The starting design was a nanobody (VHH) of 125 residues, modelled against an antitoxin from Pseudomonas. Residues are numbered sequentially along each chain, not by an antibody numbering scheme.

Target sequence: MNSPLFSSVVAYAQQCERQLAEILHLRPNLDRKQVSAWVDEQSHARADSDPLQLLRLINAKVRSGKRLPWE

Starting design: EVQLVESGGGLVEAGGSLRLSCVASGLSLEFIDMAWFRQVPGQEREFVSHISHSGRNIYYADSVKGRFTISRDNAKNAMYLQMNELKPDDTAVYYCAAASYTGGRVYSESVYSFWGQGTQVTVSS

A model of the two together, with the target as the first chain:
């Protein structure tokens, strides 16, 4: 096992996967690749855009029945 | 168990090629930025290349541009480094590294918080 630094990346990756799983559970017709591509585009356009925060934004919109940013 | 495992290192003559692989287990790379660094004993780790989680943003150190190509395959949970036109100065231990969020600071080793154990590349003249 690695250092505490390893734990933070693993936790981050697990949180991202959980957010995506919840999004796809609530909207099963969504394309996983479209969500991932949108996250990358935002990160490219704005260097300080955090993928996890973007996934949480999408999850919140899905949970509240609101339009997704690319719709 | 969670690991990053590098492979593909070895001994090669100058002008030759090697392809390095970094495979993750227990960790999905889908939203994870990845990089290659290299280190000669007694020196600091040197940035080699970076690839964003979707593969859209790619950066290279000046010393390897045009000779090295980074890629990833998220379906295989892997990252690769194709190294062509190898020079003795490329001799080092090569590490794959992962970051949850680089914020554009792709060149600094401190942004990458999870590392493999390294694979030796030796380029003879």
């Amino acid at each position: 096992m690695n250092s505490p630094l390893f734990s933070s990346v693993v936790a981050y990756a697990q949180q991202c996967e959980r957010q995506l799983a919840e999004i796809l559970h609530l909207r099963p017709n969504l394309d996983r690749k479209q969500v991932s591509a949108w996250v990358d585009e935002q990160s490219h356009a704005r260097a300080d855009s955090d993928p996890l925060q973007l996934l949480r934004l999408i999850n919140a919109k899905v949970r509240s029945g609101k339009r997704l940013p690319w719709e | 168990e969670v690991q990053l495992v590098e492979s593909g290192g070895g001994l090669v003559e100058a002008g030759g090629s090697l392809r390095l692989s970094c495979v993750a287990s227990g960790l999905s790379l889908e939203f994870i930025d990845m990089a290659w660094f290299r280190q000669v004993p007694g020196q600091e780790r040197e940035f080699v290349s970076h690839i964003s989680h979707s593969g859209r943003n790619i950066y290279y150190a000046d010393s390897v541009k045009g000779r090295f190509t980074i890629s990833r395959d998220n379906a295989k949970n892997a990252m690769y480094l194709q190294m062509n036109e190898l020079k003795p100065d490329d001799t080092a231990v090569y590490y794959c590294a992962a970051a949850s969020y680089t914020g554009g600071r792709v060149y600094s080793e401190s942004v990458y918080s999870f590392w493999g154990q390294g694979t030796q590349v030796t380029v003879s003249s």

The nanobody sat on a largely helical surface. In CDR1, F31 lay among the target's C16, L20, S36, V39 and L55, while I32 rested on target V9, Y12 and A13. CDR2 gathered around target D40, with hydrogen bonds from S52 and S54 and a salt bridge from R56. In CDR3, Y101 lay along the target loop at D48 to D50, and F114 met target N2 and V9.

None of these binders was made or assayed, so every structure and outcome is a prediction. Each candidate was built on the incumbent, the best design up to that point, and compared with it.

## Candidate 1: S100G

S100G, in CDR3, left predicted binding about the same. The serine had packed against target Y12, whereas glycine only grazed target V9, Y12 and P51. That packing seemed dispensable, and the starting design remained the incumbent.

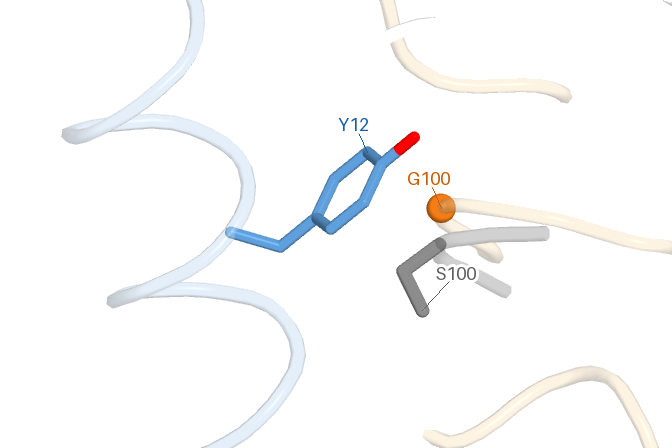
S100G beside target Y12, with the old side chain in gray, the new one in orange and target residues in blue. Here and below, any dashes link polar atoms that lie close in one sampled model; some don't hold up in repeat predictions, and the text doesn't count them.

## Candidate 2: S113G and F114L

The CDR3 pair S113G and F114L scored level with the incumbent. Position 113 made only glancing contact either way, and leucine at 114 settled on target F6 in place of N2 and V9. One hydrophobic contact may have stood in for another. Neither mutation was kept.

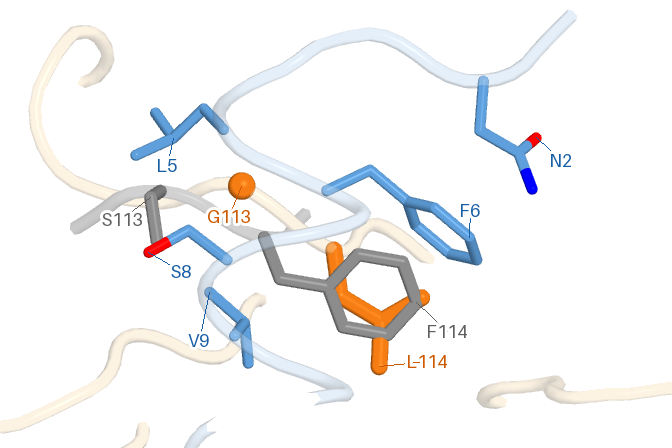
S113G and F114L with target N2, L5, F6, S8 and V9.

## Candidate 3: L27I

With L27I in CDR1, the modelled interaction was essentially unchanged. Isoleucine held on to target V10 and also reached A13. This small nonpolar patch appeared to accept either isomer, and leucine stayed.

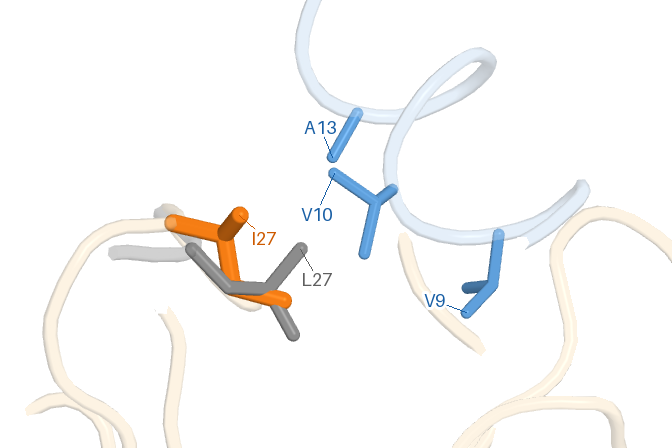
L27I with target V9, V10 and A13.

## Candidate 4: S28A and A98V

S28A in CDR1 and A98V in CDR3 together brought no clear predicted change. Alanine gave up the serine's hydrogen bond to target E17, and valine found no lasting contact. Meanwhile, binder S54 and N57 gained hydrogen bonds to target D40, possibly offsetting the loss. The pair was set aside.

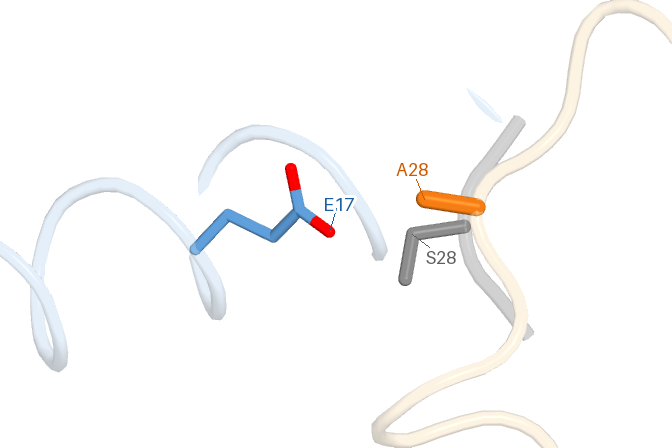
S28A next to target E17.

## Candidate 5: Y101F

Predicted binding held steady with Y101F in CDR3. Without the hydroxyl, the hydrogen bonds to the backbone of target D48 and S49 disappeared, but the ring still lay along target D48 to D50. This suggested that the ring mattered more than those bonds. Tyrosine was retained.

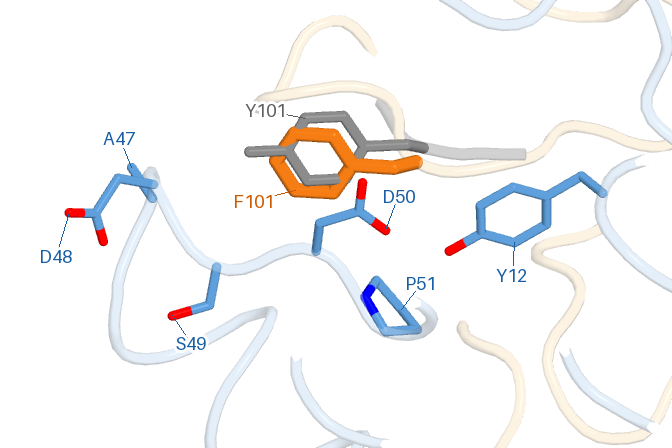
Y101F with target Y12 and A47 to P51.

## Candidate 6: A98Y

A98Y, at the base of CDR3, was predicted to impair binding and was dropped. Alanine and tyrosine both merely brushed target V9, so the contacts did not explain the loss. A large ring may have crowded the binder's own loops in a way that the earlier valine had not.

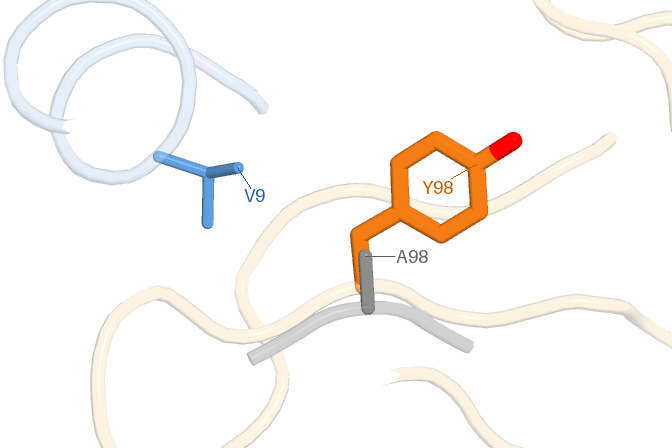
A98Y near target V9.

## Candidate 7: E30Y

E30Y, in CDR1, was predicted to improve binding. The glutamate had formed a salt bridge with target R32, but also sat near the like charge of target E17. Tyrosine packed against target L20, R32 and S36 and hydrogen-bonded to the R32 backbone. Elsewhere, binder S54 and N57 gained hydrogen bonds to target D40, and binder R56 met target A37.

A neutral ring plausibly suited this spot because it could cover nonpolar surface without repelling either charged neighbour. This candidate became the incumbent.

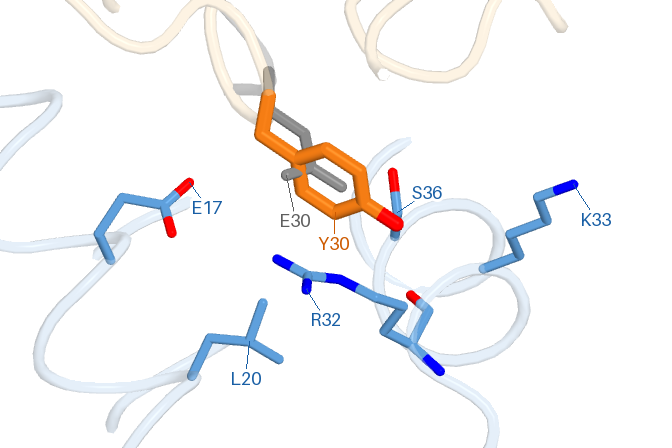
E30Y with target E17, L20, R32, K33 and S36.

## Candidate 8: H53F

H53F, in CDR2, scored about even with the new incumbent. Histidine had hydrogen-bonded to the backbone of target S36 and packed on S36, V39 and D40. Phenylalanine lost the bond, kept the packing and added target P51. The exchange seemed to balance out, and it was not adopted.

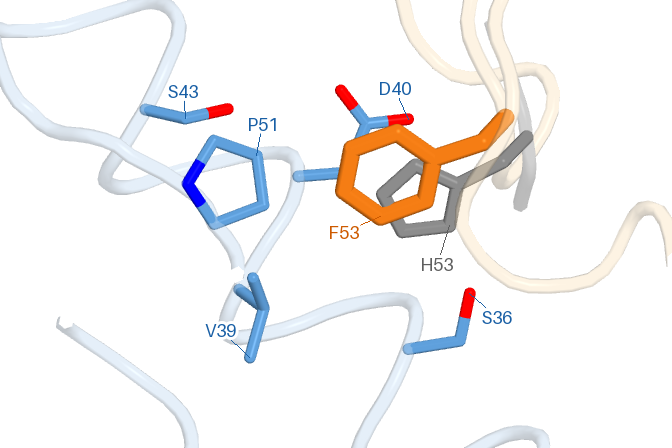
H53F with target S36, V39, D40, S43 and P51.

## Candidate 9: S100G

S100G, now on the design carrying Y30, made the modelled interaction stronger. Serine had packed on target V9 and Y12, while glycine made only faint contact with those two and P51, so no new contact accounted for the gain. Glycine may have let CDR3 settle more comfortably, but its neutral result on the starting design made any such benefit dependent on context. The mutation joined the incumbent.

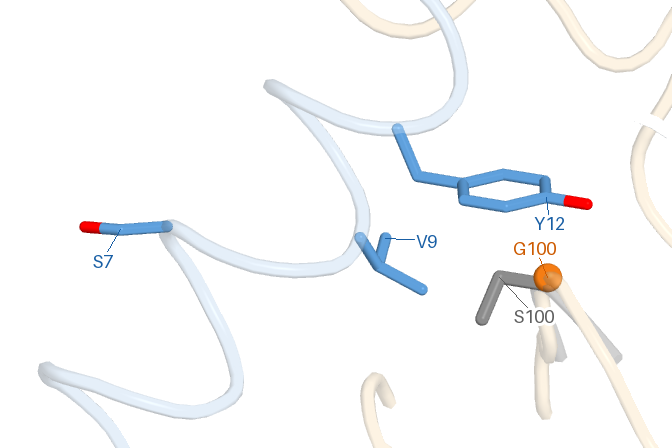
S100G with target S7, V9 and Y12.

## Candidate 10: Y30R and I58T

Y30R in CDR1, combined with I58T in CDR2, gave a predicted loss. Arginine formed a salt bridge with target E17 and still touched L20, but it sat near the positive R32 and lacked the tyrosine's S36 packing and backbone bond. Position 58 stayed clear of the target.

The arginine mirrored the original glutamate, attracting one neighbour while repelling the other. That was a plausible cause, although the two mutations were not separated. Both were discarded.

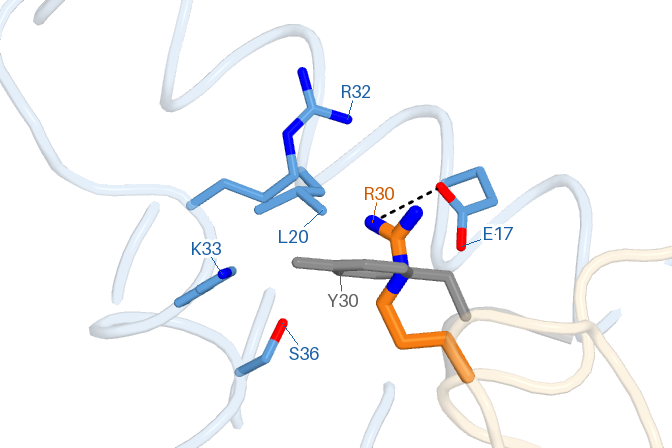
Y30R with target E17, L20, R32, K33 and S36.

## Candidate 11: S54N

With S54N in CDR2, predicted binding was much weaker. Serine had hydrogen-bonded to target D40 through both its side chain and its backbone. Asparagine still touched D40 but made neither bond, and new CDR3 contacts around target S7 to V9 did not make up the difference. The longer side chain probably could not fit the close geometry that the small hydroxyl allowed. Serine stayed.

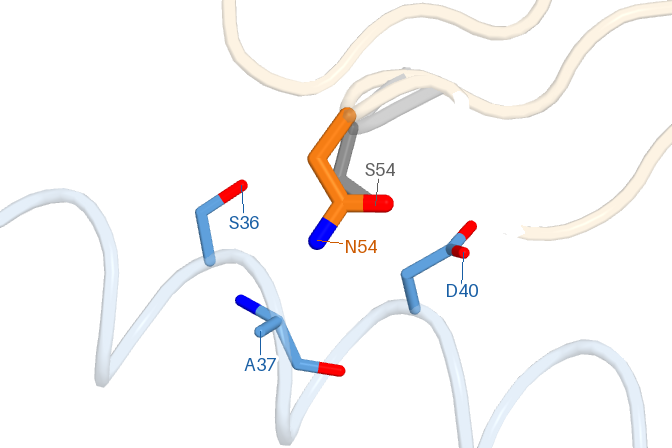
S54N with target S36, A37 and D40.

## Candidate 12: S113Y

S113Y, in CDR3, scored below the incumbent and was not kept. Tyrosine preserved the serine's packing on target L5 and added V9, so the contacts offered no explanation. Since glycine had been tolerated here alongside F114L, bulk may have been the difficulty.

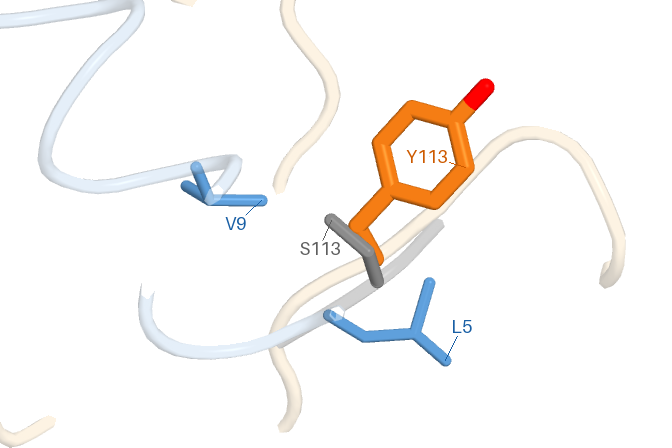
S113Y with target L5 and V9.

## Candidate 13: F31H

F31H, in CDR1, produced a large predicted loss. Phenylalanine had packed among target C16, L20, S36 and L55, and histidine retained only C16. A smaller, more polar ring was probably a poor match for this mostly hydrophobic pocket. The incumbent kept F31.

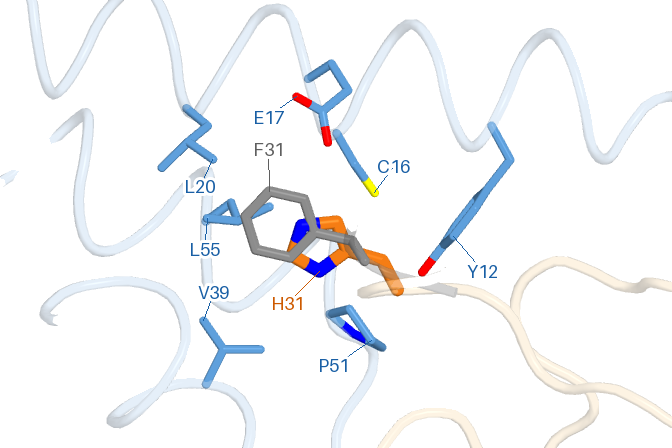
F31H with target Y12, C16, E17, L20, V39, P51 and L55.

## Candidate 14: H53F and G103M

H53F in CDR2 and G103M in CDR3 together scored above the incumbent. Phenylalanine again gave up the bond to the target S36 backbone and added P51 to its packing on V39 and D40. Methionine just reached target A47, where glycine had made no stable contact. Binder S54 also gained packing on target S36, and binder Y101 on target S43.

H53F alone had been neutral on an earlier incumbent, and G103M was not tried alone, so neither could take the credit. Both were carried forward.

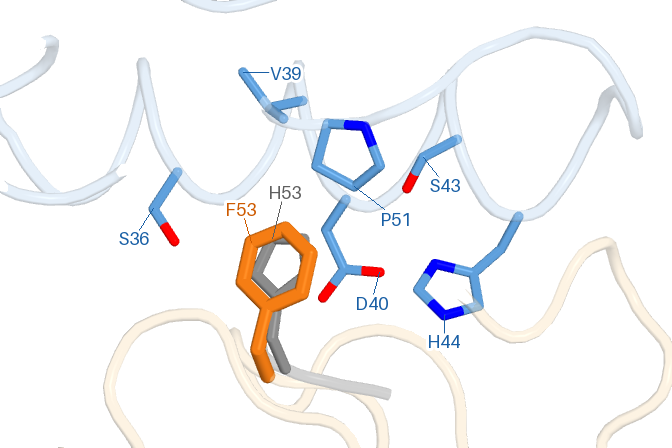
H53F with target S36, V39, D40, S43, H44 and P51.

## Candidate 15: I58T

I58T by itself, in CDR2, made no appreciable difference to predicted binding and was left out. Neither side chain engaged the target. This pointed to Y30R as the likelier source of the loss in candidate 10, although the incumbent had changed since then.

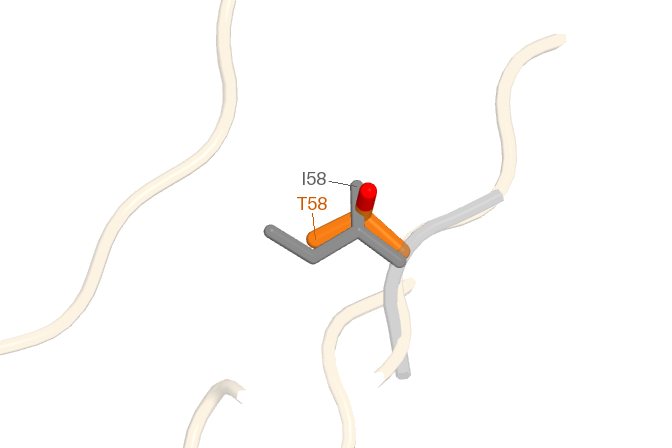
I58T, with no target residue close enough to be drawn.

## Candidate 16: R56T

The modelled interaction stayed about as strong with R56T in CDR2. Arginine's salt bridge, by now with target E41, gave way to a threonine hydrogen bond with target D40, and both residues packed on target A37. A neutral donor seemed to serve as well as a positive charge here. Arginine remained.

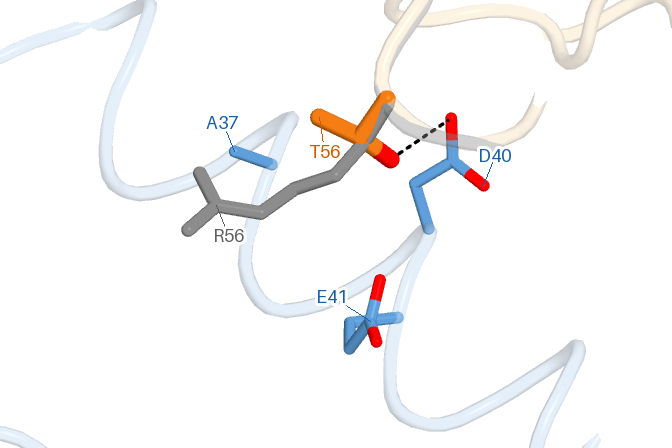
R56T with target A37, D40 and E41.

## Candidate 17: H50Y

H50Y, in CDR2, scored on a par with the incumbent. Histidine had no consistent target contact and tyrosine only skimmed target H44, while binder Y101 lost packing on target S43 and S49. The larger ring offered no evident advantage and was not adopted.

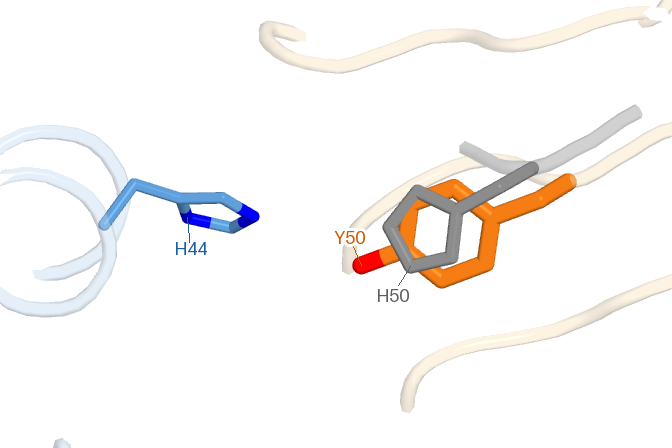
H50Y near target H44.

## Candidate 18: G26W and F53K

G26W in CDR1 with F53K in CDR2 weakened the modelled interaction. Tryptophan made no sustained contact where glycine had grazed target V10. Lysine kept packing on target D40 and P51, but lost V39 and formed no salt bridge with D40. In CDR1, L27, Y30 and I32 each lost a packing contact, although Y30 and F31 picked up others. Either a disturbed CDR1 or the missing ring at 53 could have been responsible, and neither mutation was kept.

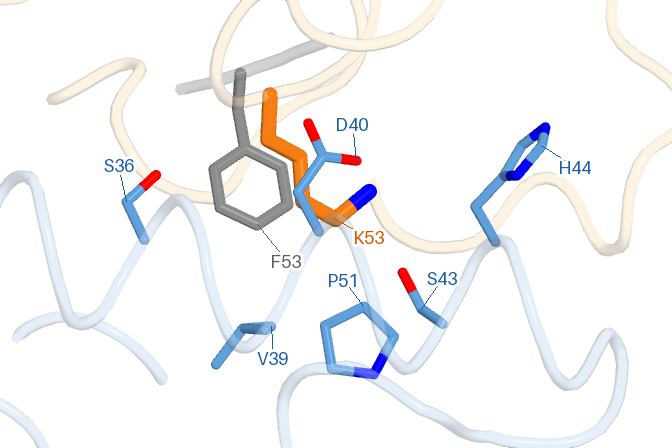
F53K with target S36, V39, D40, S43, H44 and P51.

## The final design

The best design overall was candidate 14, carrying E30Y, H53F, S100G and G103M. Its predicted binding was much stronger than that of the starting design, and its interface was modelled with confidence.

Final design: EVQLVESGGGLVEAGGSLRLSCVASGLSLYFIDMAWFRQVPGQEREFVSHISFSGRNIYYADSVKGRFTISRDNAKNAMYLQMNELKPDDTAVYYCAAAGYTMGRVYSESVYSFWGQGTQVTVSS

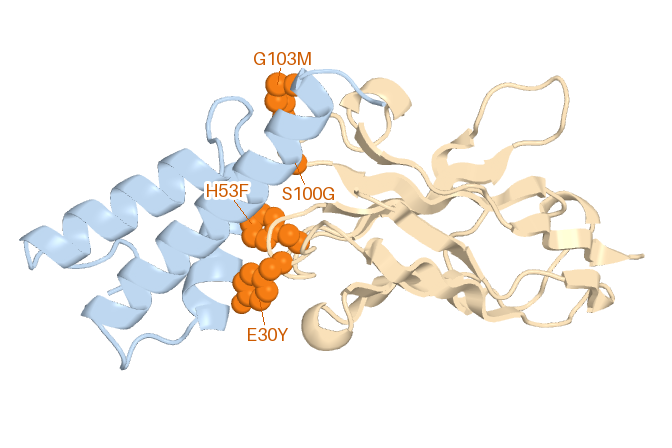
The final complex, with the target in pale blue, the binder in pale orange and side chains that differ from the start as orange spheres.

## What this target wanted

The predictions favored two anchors above all. One was a hydrophobic ring at binder position 31, set among target C16, L20 and L55. The other was a small serine at 54, hydrogen-bonding to target D40 with support from binder S52 and N57. Histidine at 31 and asparagine at 54 caused the largest predicted losses.

Around these anchors, the models favored a neutral aromatic at 30, covering target L20 and S36, over a charge caught between target E17 and R32. At 53, histidine or phenylalanine fitted against target V39 and D40, and phenylalanine was part of a predicted gain together with M103. Position 101 accepted either tyrosine or phenylalanine along the target loop, and glycine at 100 helped once Y30 was present. Nonpolar side chains at 27, 32 and 114 covered the target helix from F6 to A13, while 50, 56 and 58 tolerated the changes tried.

The predictions argued against tyrosine at 98 or 113 and against pairing tryptophan at 26 with lysine at 53. Throughout, an added contact or salt bridge was no guarantee of stronger predicted binding.